Student: How does a binder grip a site where greasy side chains and exposed glycines lie among arginines? The target is a nuclear transport factor 2 family protein from Actinomycetes, and the binder is a nanobody.

Target sequence: MDQQLVDRVWEYLNAGQAADVEALDALYDPEFASVRCDAGRVVTVAKDRCLAGFRALRAQGCTVGGTLDDVRLLAARVHDGHGAVVVRRVRDGAAVLHTLVWRREGGRWGTLLREFTFDEAGGTPAGGITA

Starting nanobody: EVKLVESGGGLVQPGGSLRLSCAASGGTFSIYLMGWYRQTPGKQRDLVADITSDGSTNYGDSVKGRFTISRDNTKNTVYLQMNSLKPEDTAVYYCARLEPKPRRGFWLWYAYWGQGTQVTVSS

Folding the sequences together gives this model.
Amino acid sequence: MDQQLVDRVWEYLNAGQAADVEALDALYDPEFASVRCDAGRVVTVAKDRCLAGFRALRAQGCTVGGTLDDVRLLAARVHDGHGAVVVRRVRDGAAVLHTLVWRREGGRWGTLLREFTFDEAGGTPAGGITA
Amino acid sequence: EVKLVESGGGLVQPGGSLRLSCAASGGTFSIYLMGWYRQTPGKQRDLVADITSDGSTNYGDSVKGRFTISRDNTKNTVYLQMNSLKPEDTAVYYCARLEPKPRRGFWLWYAYWGQGTQVTVSS
């Protein structure tokens, strides 16, 4: 896997765990969106709403918390100025896939452009009583 | 356990108004991004409006200027005032809670959903 891309992924994961709004603002591309996909439901959250969520969490004296011991980088693919990394996370039997799409700037990996999130088969979606 | 209960849907003529309510229970309402989404059969749920904990609002392009989202943190309730309704607004409307605080120590943009309330705009 491209080591610079892997290092950027870990910077992002650590910034998120810490609710580090300033680091996240720098990591997110101006056009960043987080997209959660499950059976027939798609939710898109733009950069400013993601940051507002982390600010609200920080203002309550909270962080995301926990560890990153469950993280597995399954795949990385690079084409021209873009890189995609598939990350699997599992905690307490709940499994989630992230596809993180990065933009290269100035010969290095610069910003996170997209985060696609999928529940794996057999995982329980949050709040999903009806699908 | 998070529960979201929508109310206020119904049948209305074009140009009419409705007010939707969503009562939230289970968890701390005041720190979360709350929103309204709508869905027609065979399509994905589309953002109608959302509102942050500090009152910042965002609207889908097709409803901007006609719909107003608001929240009452003392009642754990979010509202959607819908004015100048059009047939294209016909959908099931879902209340949602979105948060960066993930279940069990990793972040997701969670979507907790209500059961939905039908809005039908027809003559």

Tutor: It has to cover nonpolar surface without stranding charges away from water. Every structure and effect here is a computed prediction, unconfirmed by experiment. Numbering is sequential along each chain, not by an antibody scheme. Each step mutates the best binder so far, the parent.

Student: Binder Pro100, in the CDR3 loop, rests on target Gly53 and Phe54. Would leucine in its place disrupt binding?

Tutor: No, it greatly enhances predicted binding, and this becomes the parent. Leu100 keeps both contacts and reaches target Leu57, so the longer side chain probably covers more of that helix's nonpolar face.

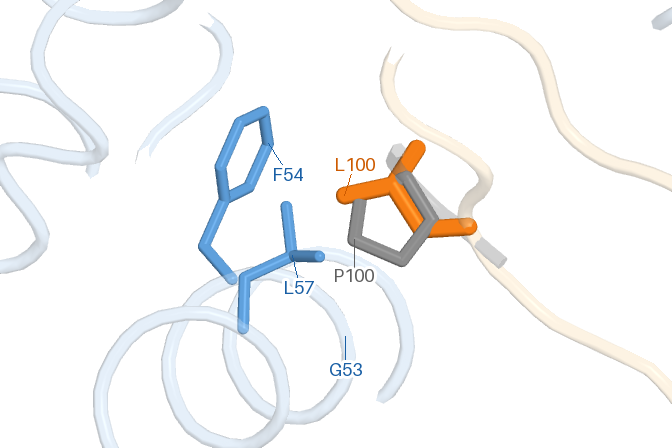
Leucine in place of Pro100 beside target Gly53, Phe54 and Leu57, with the old side chain gray, the new orange and target residues blue. Dashes in these pictures mark polar contacts in a single prediction; the text follows the consensus of the predictions, so the two can differ.

Student: Binder Leu108 touches target Arg36 and Val96. Binder Trp109 lies against target Val45, Arg49, Cys50 and Gly53, its backbone hydrogen-bonded to Arg36. Does glutamate in place of Leu108, with phenylalanine in place of Trp109, favour binding or disfavour it?

Tutor: Disfavours it, as modelled. Glu108 forms salt bridges with target Arg36 and Arg91, while Phe109 keeps the packing partners but loses the backbone bond. Either mutation could be responsible.

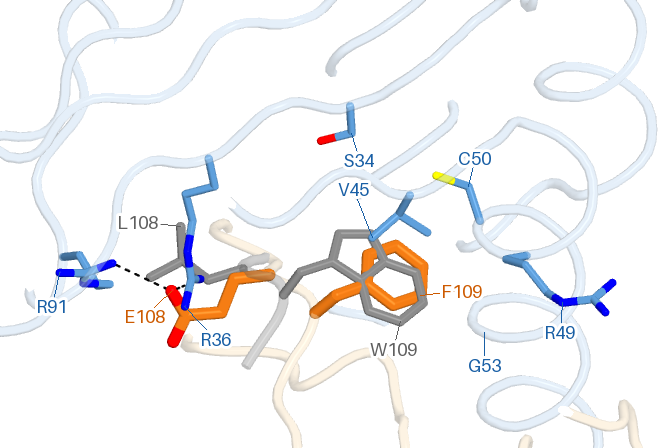
Glutamate in place of Leu108 and phenylalanine in place of Trp109, near target Arg36, Cys50 and Arg91.

Student: Might you tell me if phenylalanine in place of Trp109 alone, in that same pocket, makes a weaker binder?

Tutor: Yes, a much weaker one in the prediction. Phe109 touches target Val45 and Cys50 but lets go of Arg36, Arg49 and Gly53, suggesting the smaller ring cannot span the pocket. The contacts don't establish why the double mutant suffers less.

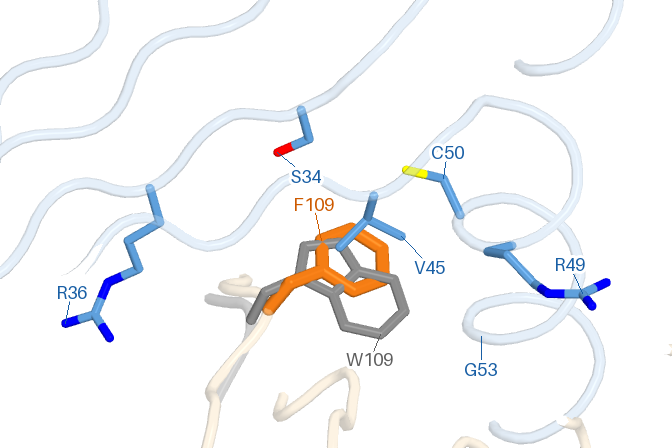
Phenylalanine in place of Trp109, with target Val45, Arg49, Cys50 and Gly53.

Student: Binder Asn58 grazes target Arg49, and binder Gly105 makes backbone hydrogen bonds to target Gln17 and Arg89. Would proline in place of Asn58 and glutamate in place of Gly105 disrupt binding?

Tutor: Yes, predicted binding is severely disrupted, and no reliable bound arrangement emerges. Proline may distort the backbone, or glutamate may crowd a tight turn; the two effects can't be separated.

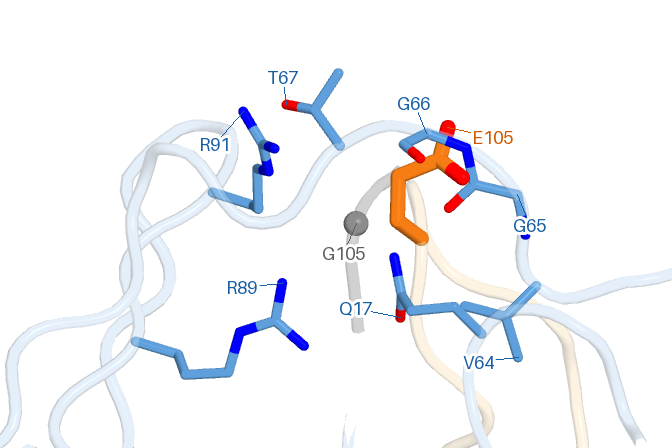
Glutamate in place of Gly105, overlaid on the parent's pose near target Gln17, Gly65 and Arg89.

Student: Does glutamate in place of Leu108 alone, beside target Arg36 and Val96, favour binding or disfavour it?

Tutor: The prediction disfavours it. Salt bridges form with target Arg36 and Arg91, but the Val96 contact goes, as does binder Trp109's backbone bond. The ion pairs probably don't repay the cost of stripping water from a carboxylate.

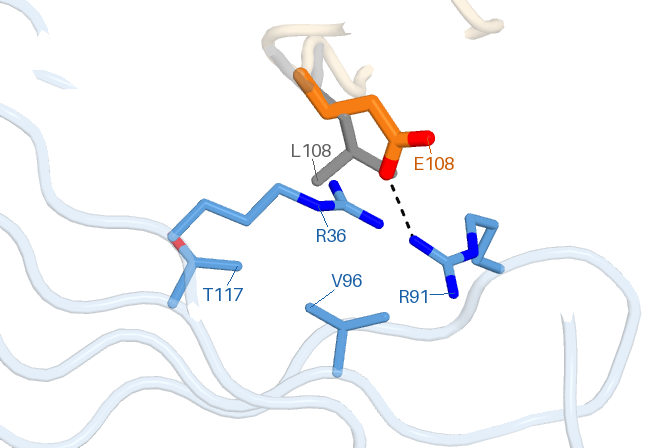
Glutamate in place of Leu108, among target Arg36, Arg91 and Val96.

Student: Binder Leu100 covers target Gly53, Phe54 and Leu57, and binder Leu108 meets target Arg36 and Val96. I wonder whether histidine in place of Leu100 and tyrosine in place of Leu108 weaken the binder.

Tutor: Yes, it is predicted to be far weaker. Tyr108 keeps the same partners, whereas His100 loses target Leu57. That fits a need for nonpolar reach at 100, though the tyrosine may also cost something.

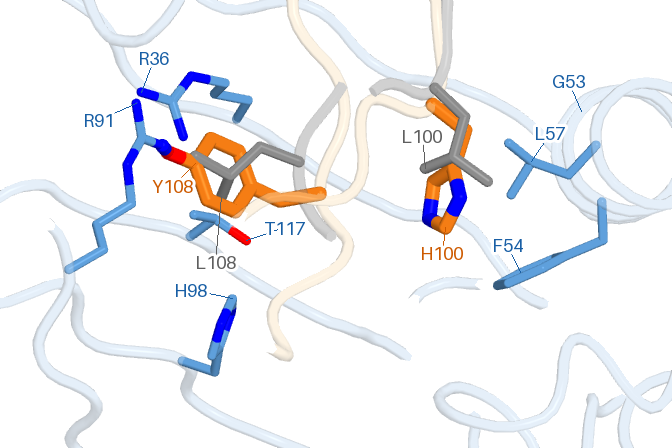
Histidine in place of Leu100 and tyrosine in place of Leu108, with target Arg36, Phe54 and Leu57.

Student: Would tyrosine in place of Trp109, which stretches from target Val45 to Gly53, disrupt binding?

Tutor: Yes, modelled binding suffers. Tyr109 hydrogen-bonds to the backbone of target Cys50 and touches Ser34, but leaves Arg49 and Gly53, and the binder shifts. A new bond apparently cannot replace the broad indole ring.

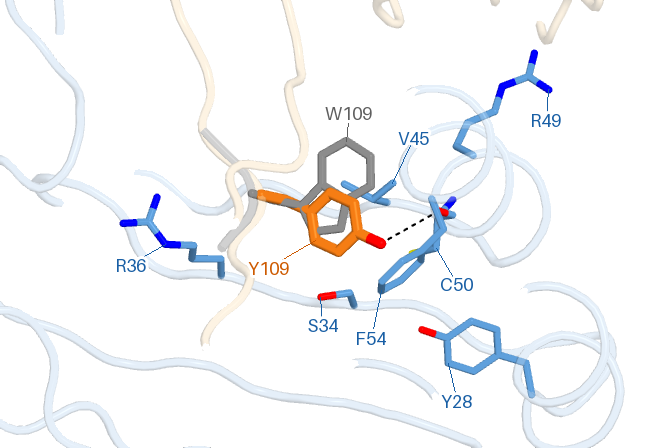
Tyrosine in place of Trp109, near target Ser34, Val45 and Cys50.

Student: Binder Ala111 only brushes target Val43 and the tail from Gly128 to Thr130. Does methionine in place of both Ala111 and the pocket-filling Trp109 favour binding or disfavour it?

Tutor: It strongly disfavours predicted binding. Met109 hardly engages the pocket, Met111 finds no lasting partner, and binder Thr52 and Ser56 lose target Arg49. Poor filling of the pocket is a plausible cause, though it isn't isolated.

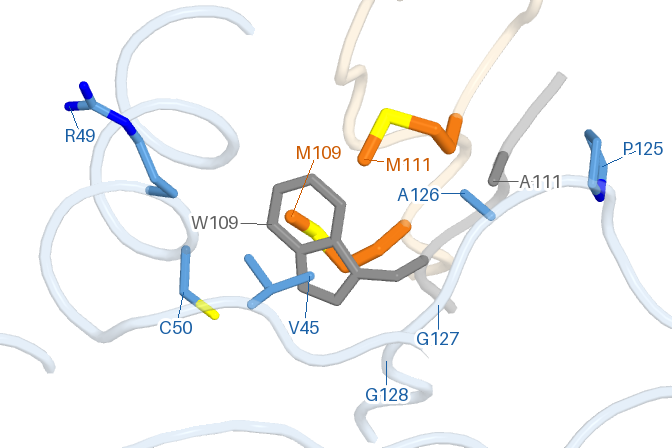
Methionine in place of both Trp109 and Ala111, with target Val45, Arg49, Cys50 and Gly128.

Student: Binder Asp50 forms a salt bridge with target Arg49, and binder Trp107 nestles among target Tyr12, Leu13, Gly16, Gln17, Phe54 and Val64. Could you tell me if tryptophan in place of Asp50 and threonine in place of Trp107 make a weaker binder?

Tutor: Yes, far weaker by prediction, with no dependable placement on the target. Removing either a charge pair or a large buried ring might be enough.

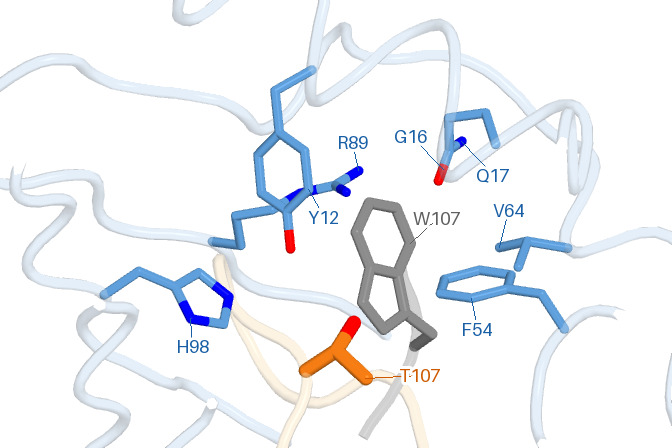
Threonine in place of Trp107, overlaid on the parent's pose near target Tyr12, Phe54 and Val64.

Student: Would leucine in place of Ala111, on the fringe of target Val43 and the tail, disrupt binding?

Tutor: No, computed binding looks undisturbed, and the parent stays. Leu111 still only skims the tail, so it probably buries little extra surface.

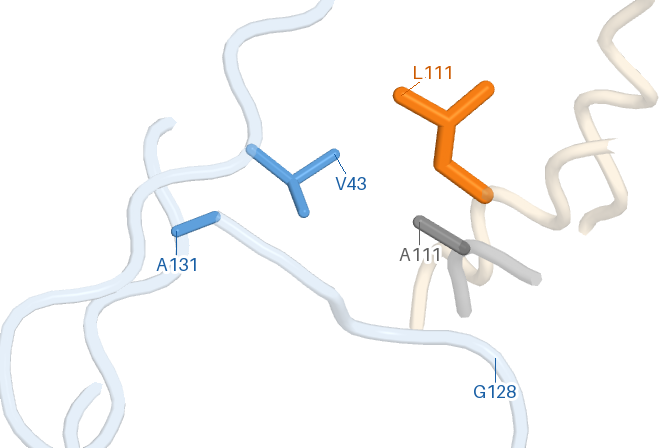
Leucine in place of Ala111, near target Val43, Gly128 and Ala131.

Student: Take lysine in place of Asn58, at the edge of target Arg49, and methionine in place of Trp109, in the pocket by target Val45 and Cys50. Does that favour binding or disfavour it?

Tutor: Disfavours it, in the prediction. Lys58 gains a salt bridge with target Asp48, but Met109 holds only target Gly53. The lost packing may outweigh the new charge pair.

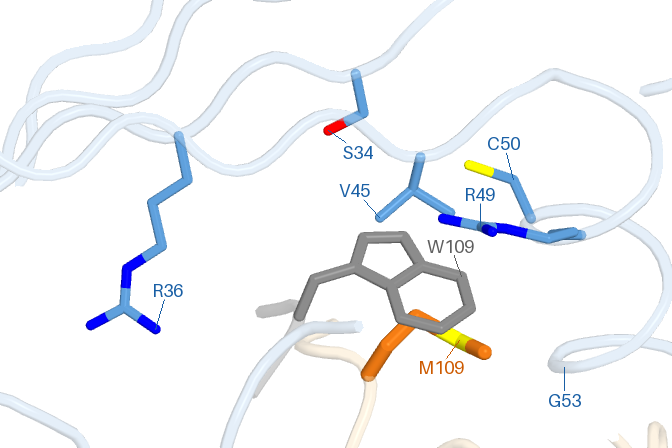
Methionine in place of Trp109, with target Val45, Cys50 and Gly53.

Student: I was wondering whether threonine in place of Asp50, the partner of target Arg49, makes a weaker binder.

Tutor: Yes, predicted binding is far weaker, and the complex has no trustworthy geometry. This single mutation points to Asp50 as an anchor, presumably because its charge holds that arginine.

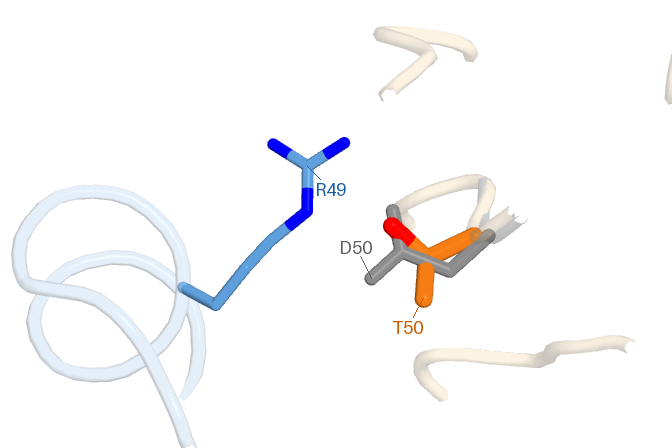
Threonine in place of Asp50, overlaid on the parent's pose beside target Arg49.

Student: Binder Thr52 also leans on target Arg49. Would tyrosine in place of Thr52, with leucine in place of the lightly engaged Ala111, disrupt binding?

Tutor: Yes, severely, as modelled. Tyr52 touches target Arg49 and Ala52, and Leu111 meets target Val43, but binder Ser56 loses its hydrogen bonds to that arginine. Since Leu111 alone is neutral, the bulky tyrosine is the likelier cause.

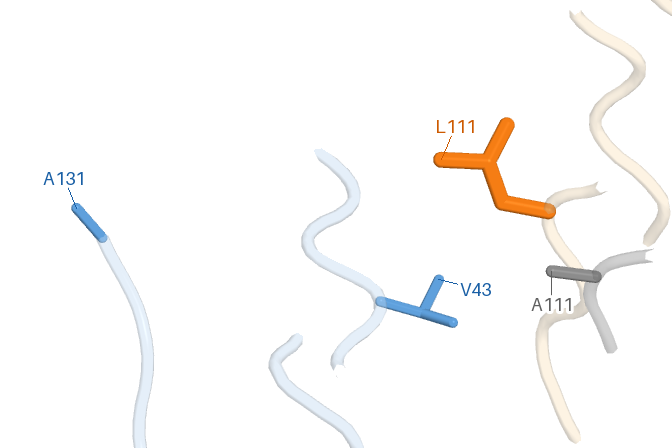
Leucine in place of Ala111, with target Val43 and Ala131.

Student: Binder Trp107 fills the hollow by target Tyr12 and Phe54, and binder Leu108 adjoins target Arg36 and Val96. Does tyrosine in place of Trp107, with tryptophan in place of Leu108, favour binding or disfavour it?

Tutor: It disfavours computed binding. Tyr107 hydrogen-bonds to target Tyr12 but gives up Leu13 and Gln17, while Trp108 adds target Asp119. The hollow may be underfilled, or position 108 crowded.

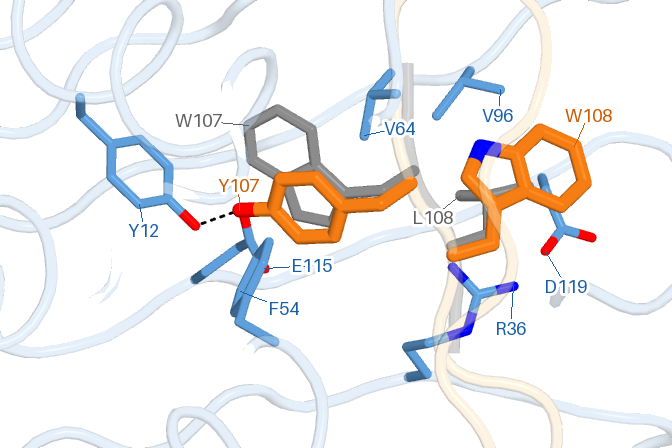
Tyrosine in place of Trp107 and tryptophan in place of Leu108, with target Tyr12, Phe54, Val96 and Asp119.

Student: Is the binder weaker with serine in place of Gly105, which bonds to target Gln17 and Arg89, and aspartate in place of Leu108, which touches target Arg36 and Val96?

Tutor: Yes, it is expected to be weaker. Ser105 loses the bond to target Gln17. Asp108 pairs with target Arg36 and Arg91 but leaves Val96, probably the same poor trade as glutamate, although serine may contribute.

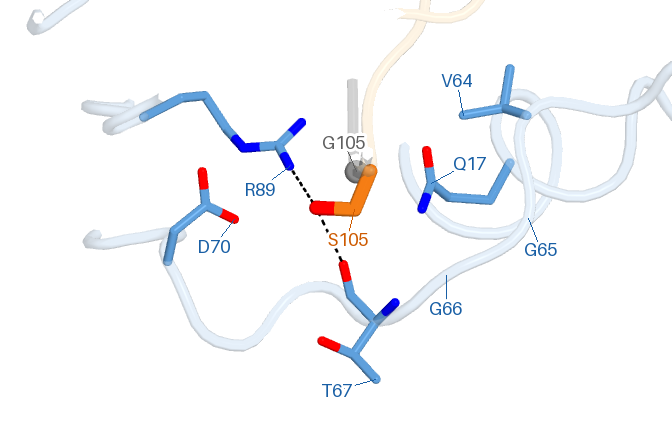
Serine in place of Gly105, near target Gln17, Gly65 and Arg89.

Student: Binder Phe106 lies against target Arg89, Arg91 and Val96, while binder Asn58 scarcely reaches target Arg49. Would methionine in place of Asn58 and leucine in place of Phe106 disrupt binding?

Tutor: No, predicted binding is greatly enhanced, and both join Leu100 in the new parent. Met58 packs against target Arg49, Leu106 keeps the old ring's partners, and binder Arg103 gains a hydrogen bond to the backbone of target Ala126. Methionine may cover the arginine's hydrocarbon stem, and leucine may fit more easily, but neither can be credited alone.

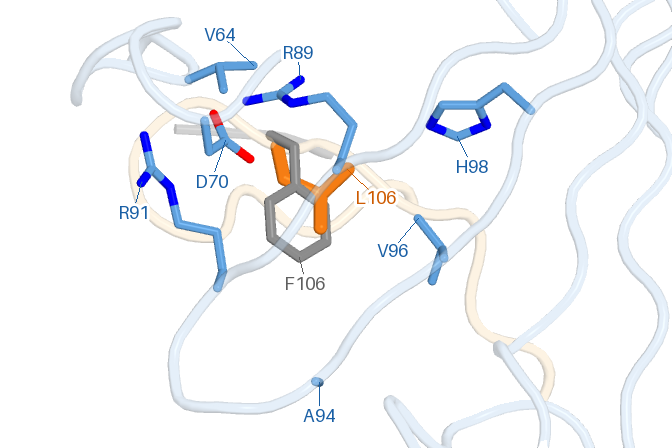
Leucine in place of Phe106, among target Arg89, Arg91 and Val96.

Student: In this parent, the backbone of Gly105 bonds to target Gly65 and Arg89. Does tyrosine in place of Gly105 favour binding or disfavour it?

Tutor: Strongly disfavours it, by prediction. Tyr105 rests on target Gly65 and Arg91, but both backbone bonds vanish, and binder Arg104 loses its bond to target Arg91 and its salt bridge with Asp92. The turn probably needs glycine's small size and flexibility.

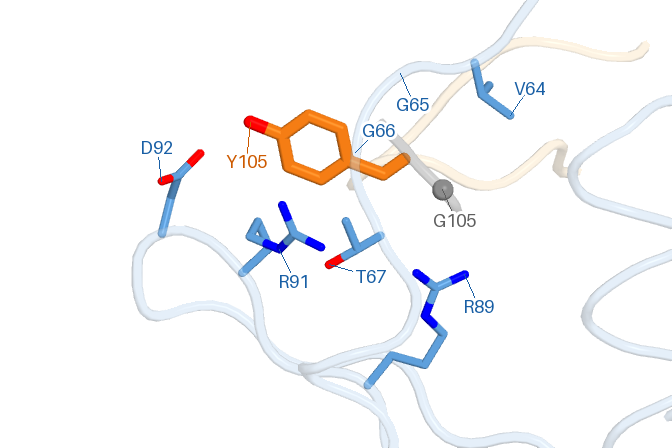
Tyrosine in place of Gly105, with target Gly65, Arg89, Arg91 and Asp92.

Student: Binder Leu108 still touches target Arg36 and Val96, and binder Ala111 now shares a backbone bond with target Gly128. Might glutamate in place of Leu108 and leucine in place of Ala111 make a weaker binder?

Tutor: Yes, a far weaker one, as computed. Glu108 pairs with target Arg91, but leaves Val96 and sits near the negative Asp119. Leu111 touches target Val43 and bonds to Ile129 instead. The single mutations cast suspicion on glutamate, though they come from the previous parent.

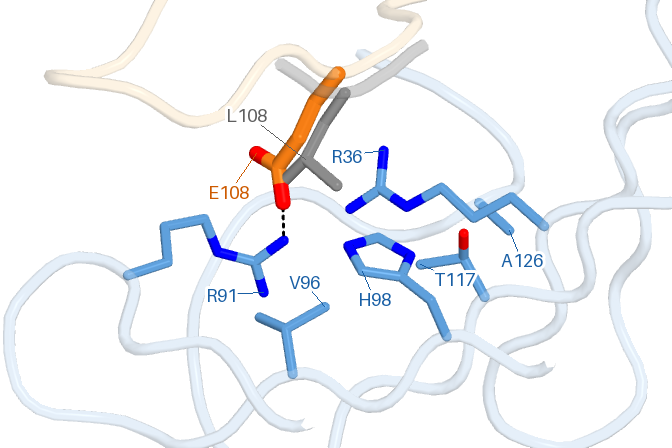
Glutamate in place of Leu108, near target Arg36, Arg91 and Val96.

Student: Which design comes out best overall?

Tutor: The one with leucine in place of Pro100, methionine in place of Asn58 and leucine in place of Phe106. It is predicted to bind far better than the start, with a confidently modelled interface.

Its sequence: EVKLVESGGGLVQPGGSLRLSCAASGGTFSIYLMGWYRQTPGKQRDLVADITSDGSTMYGDSVKGRFTISRDNTKNTVYLQMNSLKPEDTAVYYCARLELKPRRGLWLWYAYWGQGTQVTVSS

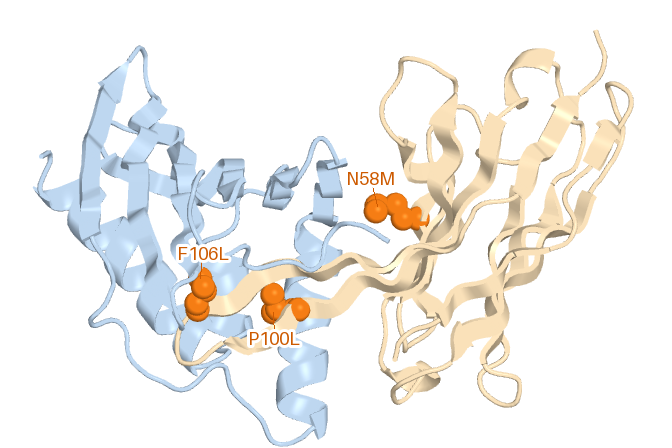
The whole final complex, with the target pale blue, the binder pale orange and the side chains that differ from the start as orange spheres.

Student: So what does this target want from a binder?

Tutor: The predictions favour a CDR3 with closely fitted nonpolar side chains. That means leucine at 100 to reach target Leu57, and tryptophan at 109 to span target Val45 to Gly53. On evidence from paired mutations only, they also favour tryptophan at 107 and leucine at 106. Glycine at 105 appears to let the backbone make its own bonds, and leucine at 108 covers target Val96, while 111 shows no gain from extra bulk.

Around target Arg49, they favour the binder's Asp50 salt bridge, with small Thr52 and hydrogen-bonding Ser56 alongside, and possibly methionine at 58.

They argue against removing that aspartate, shrinking the tryptophans, adding a side chain at 105, crowding 52 or putting an acid at 108. A nearby target arginine does not always call for a negative charge, especially where the charge displaces nonpolar packing.